Target, a bacterial polymerase beta nucleotidyltransferase domain-containing protein: MTFRFGLKETTVQKIHDVLARYPQVEKAVLYGSRAKGNYRNGSDIDLTLDGQADLTLEVLYRIMTALDDLLLPYTIDLSLFHAISDPEVVEHIQRVGVIFYEKSAPRQAVCTSSTVAHN

Starting binder, a nanobody numbered sequentially along its chain: QVQLVESGGALVQPGGSLRLSCAASGFTYSIFIMRWYRQAPGKEREWVAGIFTSSGIPSYEDSVKGRFTISRDDARNTVYLQMNSLKPEDTAVYYCAAAGAKTGFDEDDYDYWGQGTQVTVSS

Structure prediction before any mutation:
């Protein structure tokens, strides 16, 4: 049994699988007590999503519904990074934020292949 | 290979100025946050400043606000730390770090780290 951010690996993977269904999500950034390491067992999972203009409130609500459907024993506090207006929250993310999820960025063929470049 | 390379550390007089650089290379994806940390002899490493690489919005630890400025070169994944009004207590090895997703489960391993550059403020 392995843990990340005070969560079972299976819990992390379930959340990752939901986020991976939405290509508009480029990264999810964890902040709050789980990022600082001072969480308790029932602490919220504080996530903010980073992406481009196609990462809209409509997409956010679809993701929230999909996460709720997992029936996890945690509250997931989900937001869009570029919509956060509280400067104290932005500073907190700057100081302690960690990458919880990153869309599988394709390594370009140059980095991983001897025969190079396609796609 | 992901690499972060710090430069610009030197010996300076109290009240002096110094500019550190951190060049990032080998990343095939965008870096979300770059940070500066420092570690003085016999002390724990501490966060100094951070910047969101897409927006350029900076943040600072209270003891350096107004004296230090973090900035970035939009084109080159390079981050700078301009340090003014330097004090002897600013003496430390300064590390650049980039926030990244790692497969490890040790919370201390979430960032990529440079090798560090020595800053010494002494009369």
């Amino acid at each position: 049994m392995t843990f990340r951010f005070g969560l079972k690996e299976t819990t992390v993977q379930k959340i990752h699988d939901v986020l991976a269904r939405y290509p508009q999500v480029e990264k999810a950034v964890l902040y709050g007590s789980r990022a600082k390491g001072n969480y308790r067992n029932g602490s919220d999972i504080d996530l903010t999503l980073d992406g481009q203009a196609d990462l809209t409130l409509e997409v956010l609500y679809r993701i929230m519904t999909a996460l709720d459907d997992l029936l996890l024993p945690y509250t997931i506090d989900l937001s869009l990074f570029h919509a956060i207006s509280d400067p104290e929250v932005v500073e907190h993310i700057q100081r302690v934020g960690v990458i919880f999820y990153e869309k599988s960025a394709p390594r370009q063929a140059v980095c991983t292949s001897s025969t190079v470049a396609h796609n | 290979q992901v690499q972060l390379v710090e430069s610009g550390g030197a010996l300076v007089q109290p009240g002096g100025s110094l500019r550190l650089s951190c060049a990032a290379s080998g990343f095939t994806y965008s870096i979300f946050i770059m940070r500066w940390y420092r570690q003085a002899p016999g002390k724990e490493r501490e966060w100094v400043a951070g910047i969101f690489t897409s927006s350029g919005i900076p943040s600072y630890e209270d003891s350096v606000k107004g004296r230090f400025t973090i900035s970035r070169d939009d084109a080159r994944n390079t981050v700078y730390l301009q340090m003014n009004s330097l004090k002897p207590e600013d003496t430390a090895v300064y590390y650049c770090a980039a926030a990244g997703a790692k497969t490890g489960f040790d919370e201390d391993d979430y960032d990529y780290w440079g090798q560090g550059t020595q800053v010494t403020v002494s009369s």

The site spans a target helix bearing Val90 to Val96, nearby Phe81, and strands carrying Lys27, Val29, Asp50, Val98, Ile99 and Glu102. In the starting binder, CDR1 places Phe32 against the strands and points Arg35 at the backbone where the helix ends. CDR2 lays Phe52 on the helix, while CDR3 reaches toward the target's N-terminal residues. The structures below are computed, and every effect on binding reflects a prediction model's assessment of the interface, not a measurement.

## Trial 1: Position 110

The change p.Tyr110Arg is computed to be about neutral, so the starting design remains the current lead. Tyr110 in CDR3 rests against target Phe5 and Val98, whereas arginine keeps only the Val98 contact. A backbone hydrogen bond to target Gln94 also passes from binder Ile57 to Met34. The aromatic ring appears dispensable in this setting.

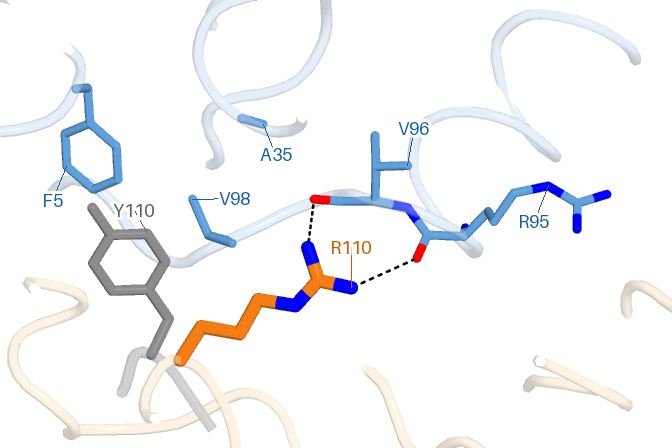
The p.Tyr110Arg change near target Phe5 and Val98, with the old side chain gray, the new one orange and target residues blue. Only one of the repeated predictions is pictured each time, with dashes for its possible hydrogen bonds; a bond that most other predictions lack is treated as absent in the text.

## Trial 2: Position 101

With p.Ala101Arg, the design is roughly level with the current lead by the score and is not retained. The CDR3 alanine only grazes target Ile99 and Glu102, while arginine lies against Glu102 and forms a salt bridge with it. The cost of desolvating the charges and ordering a flexible side chain may cancel that attraction.

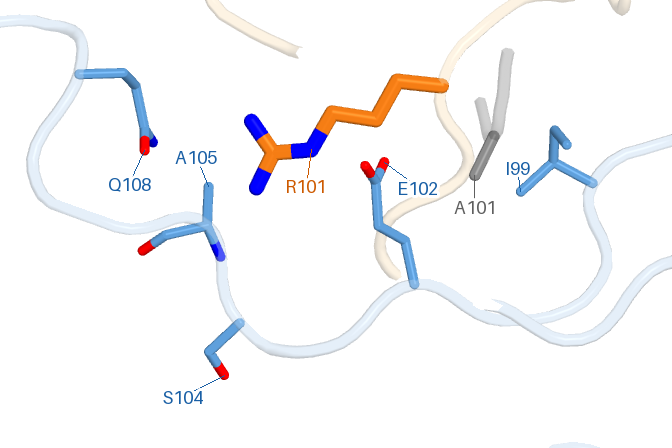
The p.Ala101Arg change, with target Ile99 and Glu102.

## Trial 3: Positions 105 and 110

The predicted effect of p.Phe105Glu/p.Tyr110Val is negligible, and the current lead stands. Binder Phe105 leans on target Arg4 and Glu9, but glutamate merely brushes target Thr2. Valine at 110 gives up the contacts with target Phe5 and Val98, and the binder shifts. Losing both CDR3 rings at so little net cost suggests that the core of the interface lies elsewhere.

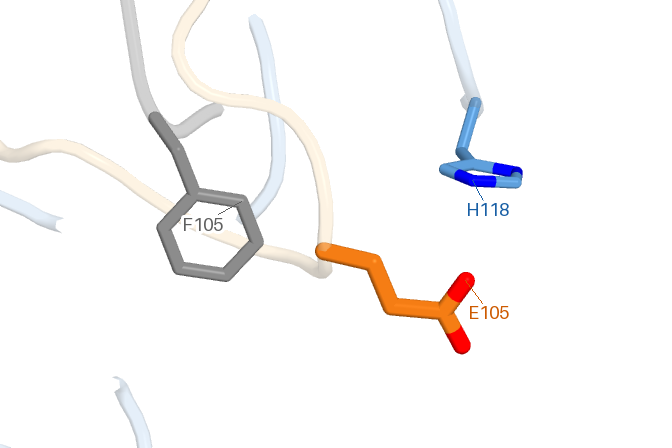
The p.Phe105Glu change and target His118, with the old binder superimposed on the new pose.

## Trial 4: Position 50

The change p.Gly50Arg is predicted to destabilize the complex greatly and is discarded. Gly50 in CDR2 makes only glancing contact with target Gln94, yet the arginine variant cannot be placed reliably on the target. Glycine's value probably lies in the room it leaves for the target helix.

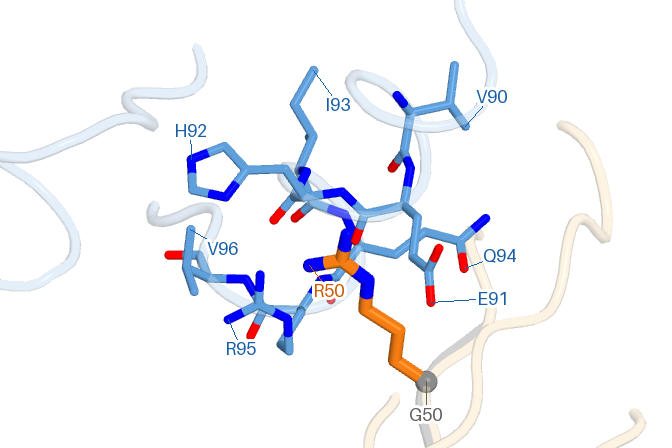
The p.Gly50Arg variant overlaid on the earlier pose, beside target Val90 through Val96.

## Trial 5: Positions 58 and 105

The pair p.Pro58Ala/p.Phe105Val is superior by the score and becomes the current lead. In CDR2, proline and alanine alike just reach target Gln94. In CDR3, valine loses the phenylalanine's contacts with target Arg4 and Glu9 and finds no lasting partner. The binder repositions, so that its Ile33 meets target Gln94 and its Arg35 adds a hydrogen bond to the backbone of target Ile93. Releasing a peripheral contact or relaxing the CDR2 backbone could each allow a closer fit on the helix, and the trial does not separate them.

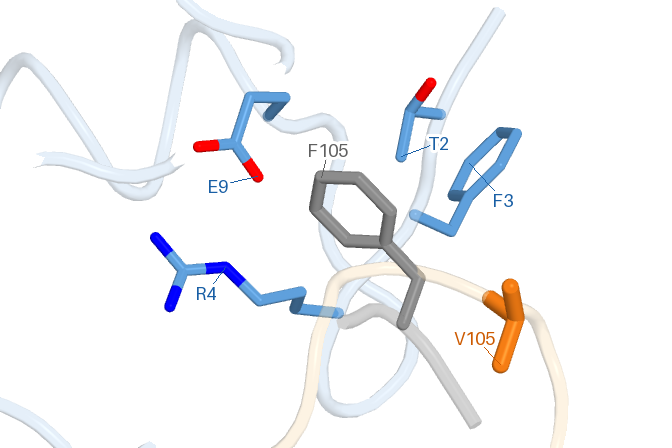
The p.Phe105Val change, with target Thr2, Phe3, Arg4 and Glu9.

## Trial 6: Position 52

For p.Phe52Arg, the predicted effect is strongly negative, and phenylalanine stays. Its ring sits among target Phe81, Val90, Ile93 and Gln94, a largely nonpolar patch. With arginine, no dependable binding arrangement emerges. A charged group is probably a poor substitute on a surface that offers little to replace its hydration.

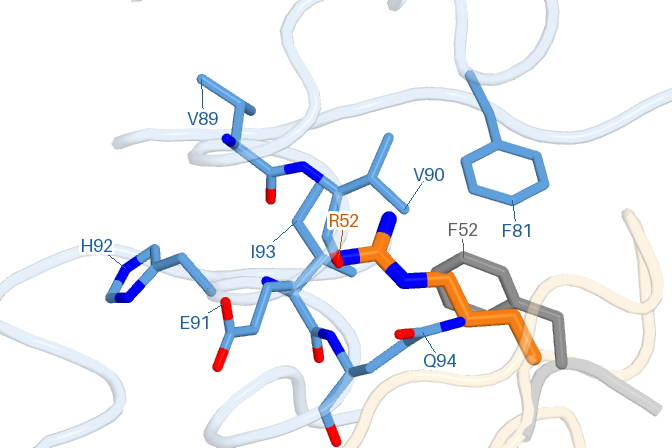
The p.Phe52Arg variant overlaid on the earlier pose, near target Phe81, Val90, Ile93 and Gln94.

## Trial 7: Positions 50 and 110

Together, p.Gly50Ser/p.Tyr110Met are computed to be highly unfavorable, and neither is kept. In the current lead, Gly50 skirts target Gln94 and Tyr110 covers target Phe5 and Val98; the variant's placement is uncertain. Earlier tolerance at position 110 casts suspicion on position 50, where even serine may be too large, although neither substitution is tested alone.

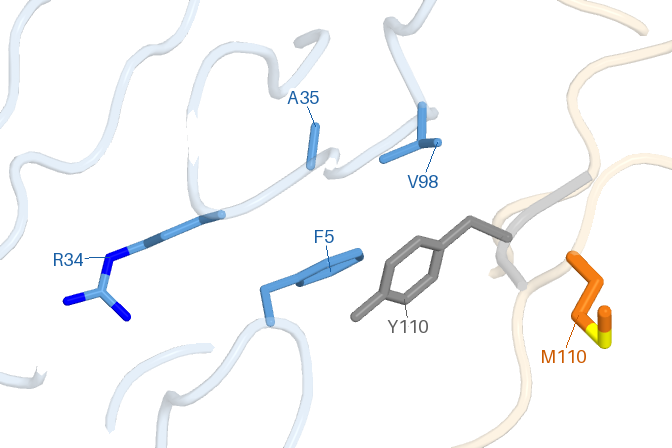
The p.Tyr110Met change, with target Phe5, Arg34, Ala35 and Val98.

## Trial 8: Position 105

The single change p.Val105Asp is predicted to stabilize the complex and joins the current lead. Valine has no persistent target partner, and aspartate only brushes target Phe3. Elsewhere in CDR3, however, Gly100 gains a main-chain hydrogen bond with the backbone of target Ile99. The benefit may therefore be indirect, with a water-compatible side chain encouraging a loop conformation that fits the target strand.

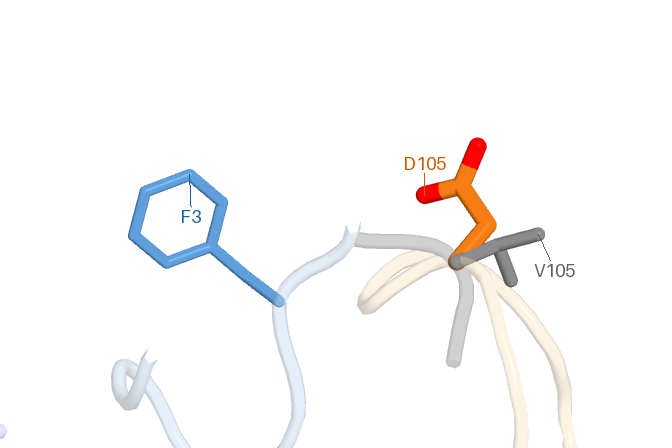
The p.Val105Asp change beside target Phe3.

## Trial 9: Positions 29 and 35

By the score, p.Tyr29Phe/p.Arg35Gln is far inferior to the current lead and is set aside. In CDR1, Tyr29 lies against target Glu102, and Arg35 hydrogen-bonds to the target backbone at residues including Gln94, Arg95 and Gly97. The variant has no well-defined position on the target. Carbonyls at a helix's C-terminal end suit arginine's positive charge and multiple donors, which the shorter, neutral glutamine cannot match. That is the likelier explanation, though the lost tyrosine hydroxyl may contribute.

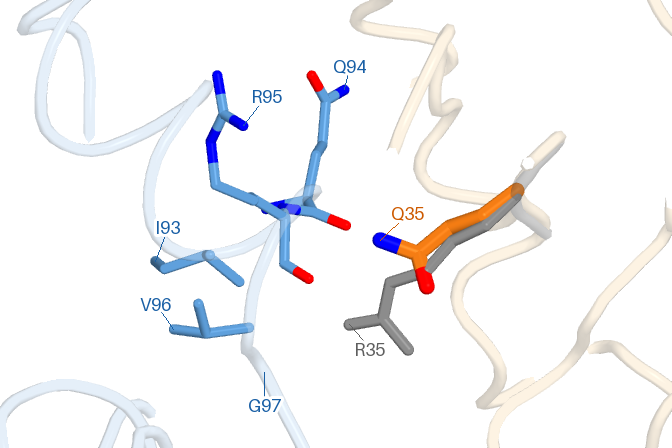
The p.Arg35Gln change overlaid on the earlier pose, beside target Ile93 through Gly97.

## Trial 10: Positions 100 and 107

The predicted effect of p.Gly100Thr/p.Glu107Gln is positive, and both CDR3 changes enter the current lead. Threonine touches target Ile99 only lightly, without glycine's backbone hydrogen bond. Gln107 grazes target Arg4, whereas glutamate has no stable contact.

Binder Ala101 moves from target Ile99 to Glu102, and binder Ser30 exchanges a backbone hydrogen bond to target Lys27 for another hydrogen bond to the same residue. A salt bridge between binder Glu61 and target Arg95 disappears. These mixed adjustments do not clearly explain the gain or single out either change.

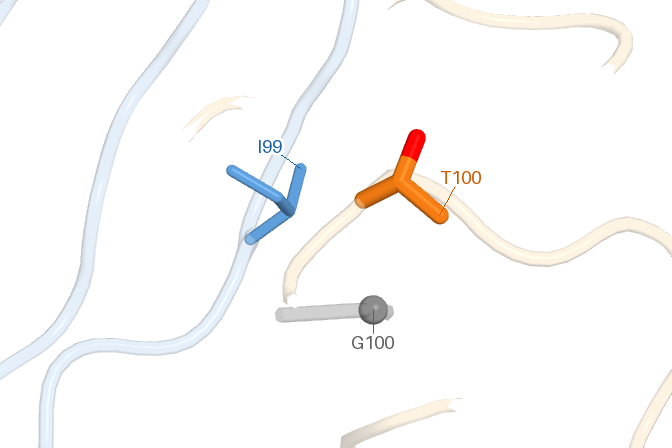
The p.Gly100Thr change beside target Ile99.

## Trial 11: Position 99

Introducing p.Ala99Ile is predicted to destabilize the complex severely, so alanine is retained. This CDR3 residue sits just within reach of target Gly97 and Ile99, and the isoleucine variant yields no trustworthy arrangement of the partners. Space that accommodates a methyl group may be too tight for a larger, branched side chain.

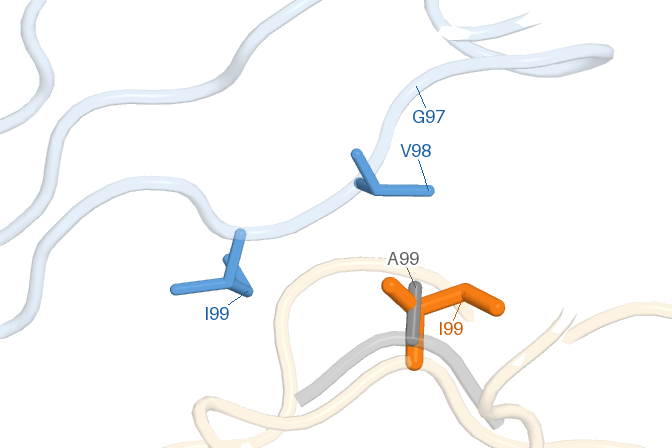
The binder's p.Ala99Ile change, with target Gly97, Val98 and Ile99.

## Trial 12: Positions 59 and 100

The combination p.Ser59Gly/p.Thr100His is computed to be very unfavorable, leaving the current lead unchanged. Ser59 in CDR2 contacts target Glu91 and makes both backbone and side-chain hydrogen bonds with target Gln94, while binder Thr100 skims target Ile99. The variant cannot be positioned with confidence. Glycine removes a hydroxyl and loosens the backbone, and histidine adds bulk near the target strand; either could be responsible.

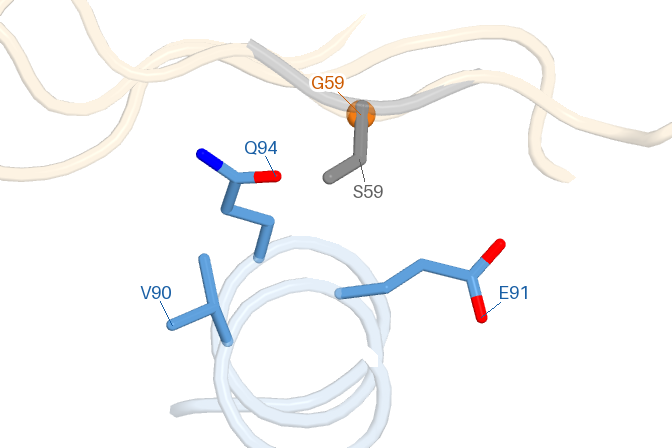
The p.Ser59Gly change overlaid on the earlier pose, near target Val90, Glu91 and Gln94.

## Trial 13: Positions 29 and 101

The variant p.Tyr29Ser/p.Ala101Val is inferior by the score and is not carried forward. Serine loses the tyrosine's packing against target Glu102 and only just reaches target Lys27. Valine keeps the alanine's Glu102 contact and adds one with target Ile99. That addition plausibly fails to offset the loss of a broad aromatic surface, although valine could carry a cost of its own.

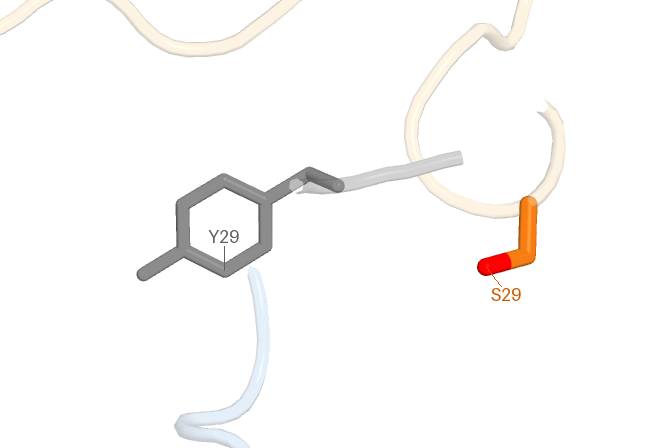
The p.Tyr29Ser change, with the old binder superimposed on the new pose and no target residue close enough to be drawn.

## Trial 14: Position 52

The change p.Phe52Asn has a large negative predicted effect and is dropped. Without the ring that covers target Phe81, Val90, Ile93 and Gln94, the binder again lacks a reliable placement. Small, neutral asparagine fares poorly just as long, charged arginine does, which points to lost hydrophobic packing as the shared cause.

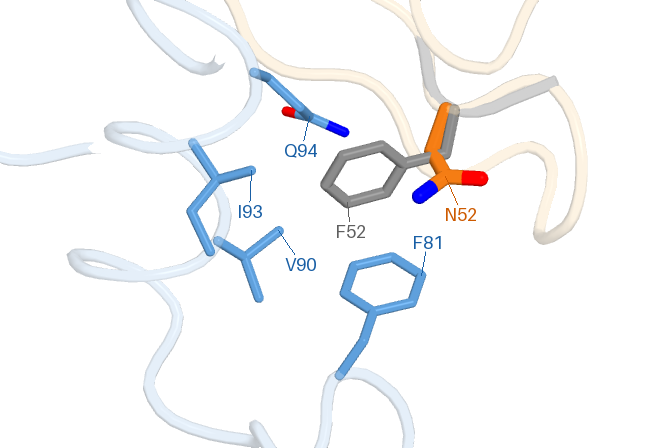
The p.Phe52Asn variant overlaid on the earlier pose, with target Phe81, Val90, Ile93 and Gln94.

## Trial 15: Position 99

With p.Ala99Leu, the design is far inferior by the score, and the current lead holds. Where alanine lightly meets target Gly97 and Ile99, leucine presses against target Val98 and Ile99, and binder Ser59 gains packing with target Gln94. The binder also shifts. Taken with the isoleucine result, this suggests that extra bulk disturbs the overall fit, even when it creates new contacts.

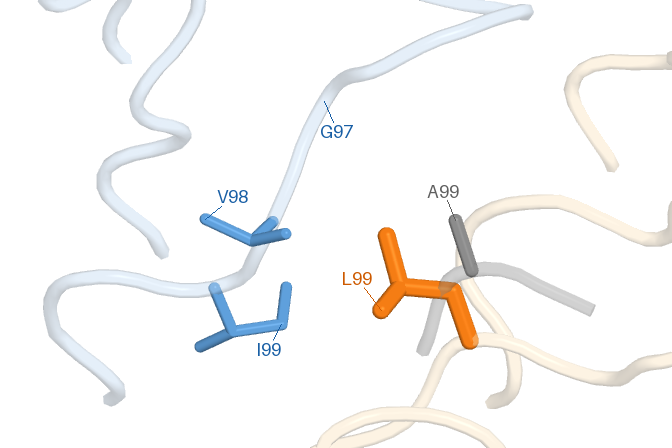
The binder's p.Ala99Leu change, with target Gly97, Val98 and Ile99.

## The resulting design

The best design overall carries p.Pro58Ala/p.Gly100Thr/p.Phe105Asp/p.Glu107Gln. It is far superior to the start by the score, and its interface is predicted with moderate confidence.

Its sequence is: QVQLVESGGALVQPGGSLRLSCAASGFTYSIFIMRWYRQAPGKEREWVAGIFTSSGIASYEDSVKGRFTISRDDARNTVYLQMNSLKPEDTAVYYCAAATAKTGDDQDDYDYWGQGTQVTVSS

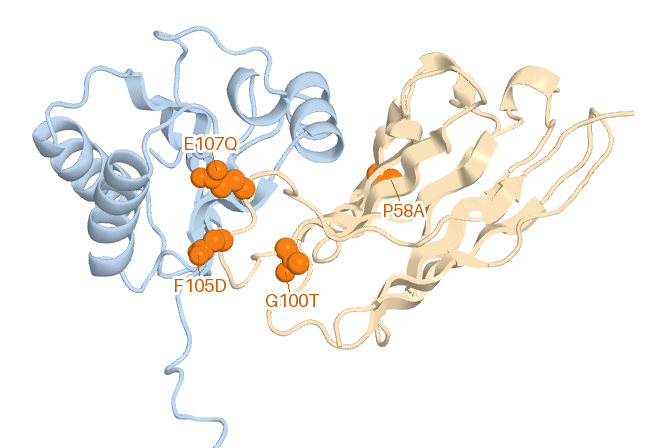
The final complex, with the target pale blue, the binder pale orange and side chains that differ from the start as orange spheres.

The predictions favor a binder seated on the target's helix and adjoining strands, chiefly through CDR1 and CDR2. They call for a hydrophobic side chain such as Phe52 over target Phe81, Val90 and Ile93. On the evidence of paired changes, they also favor a long, positive donor like Arg35 at the helix end, a small hydrogen-bonding residue like Ser59 beside target Gln94, and a ring like Tyr29 against target Glu102. Binder Phe32, Ile33 and Trp47 supply further modelled packing, though no trial varies them.

Small residues are favored where the surfaces appear to approach closely, namely glycine at binder position 50 and alanine at 99. Farther along CDR3 there is more freedom: position 105 does best with aspartate among the residues tried, Thr100 and Gln107 are favorable together, and position 110 need not be aromatic. The predictions argue against bulk at 50 or 99, against polar replacements at 52, and against assuming that an added contact or salt bridge improves the interface.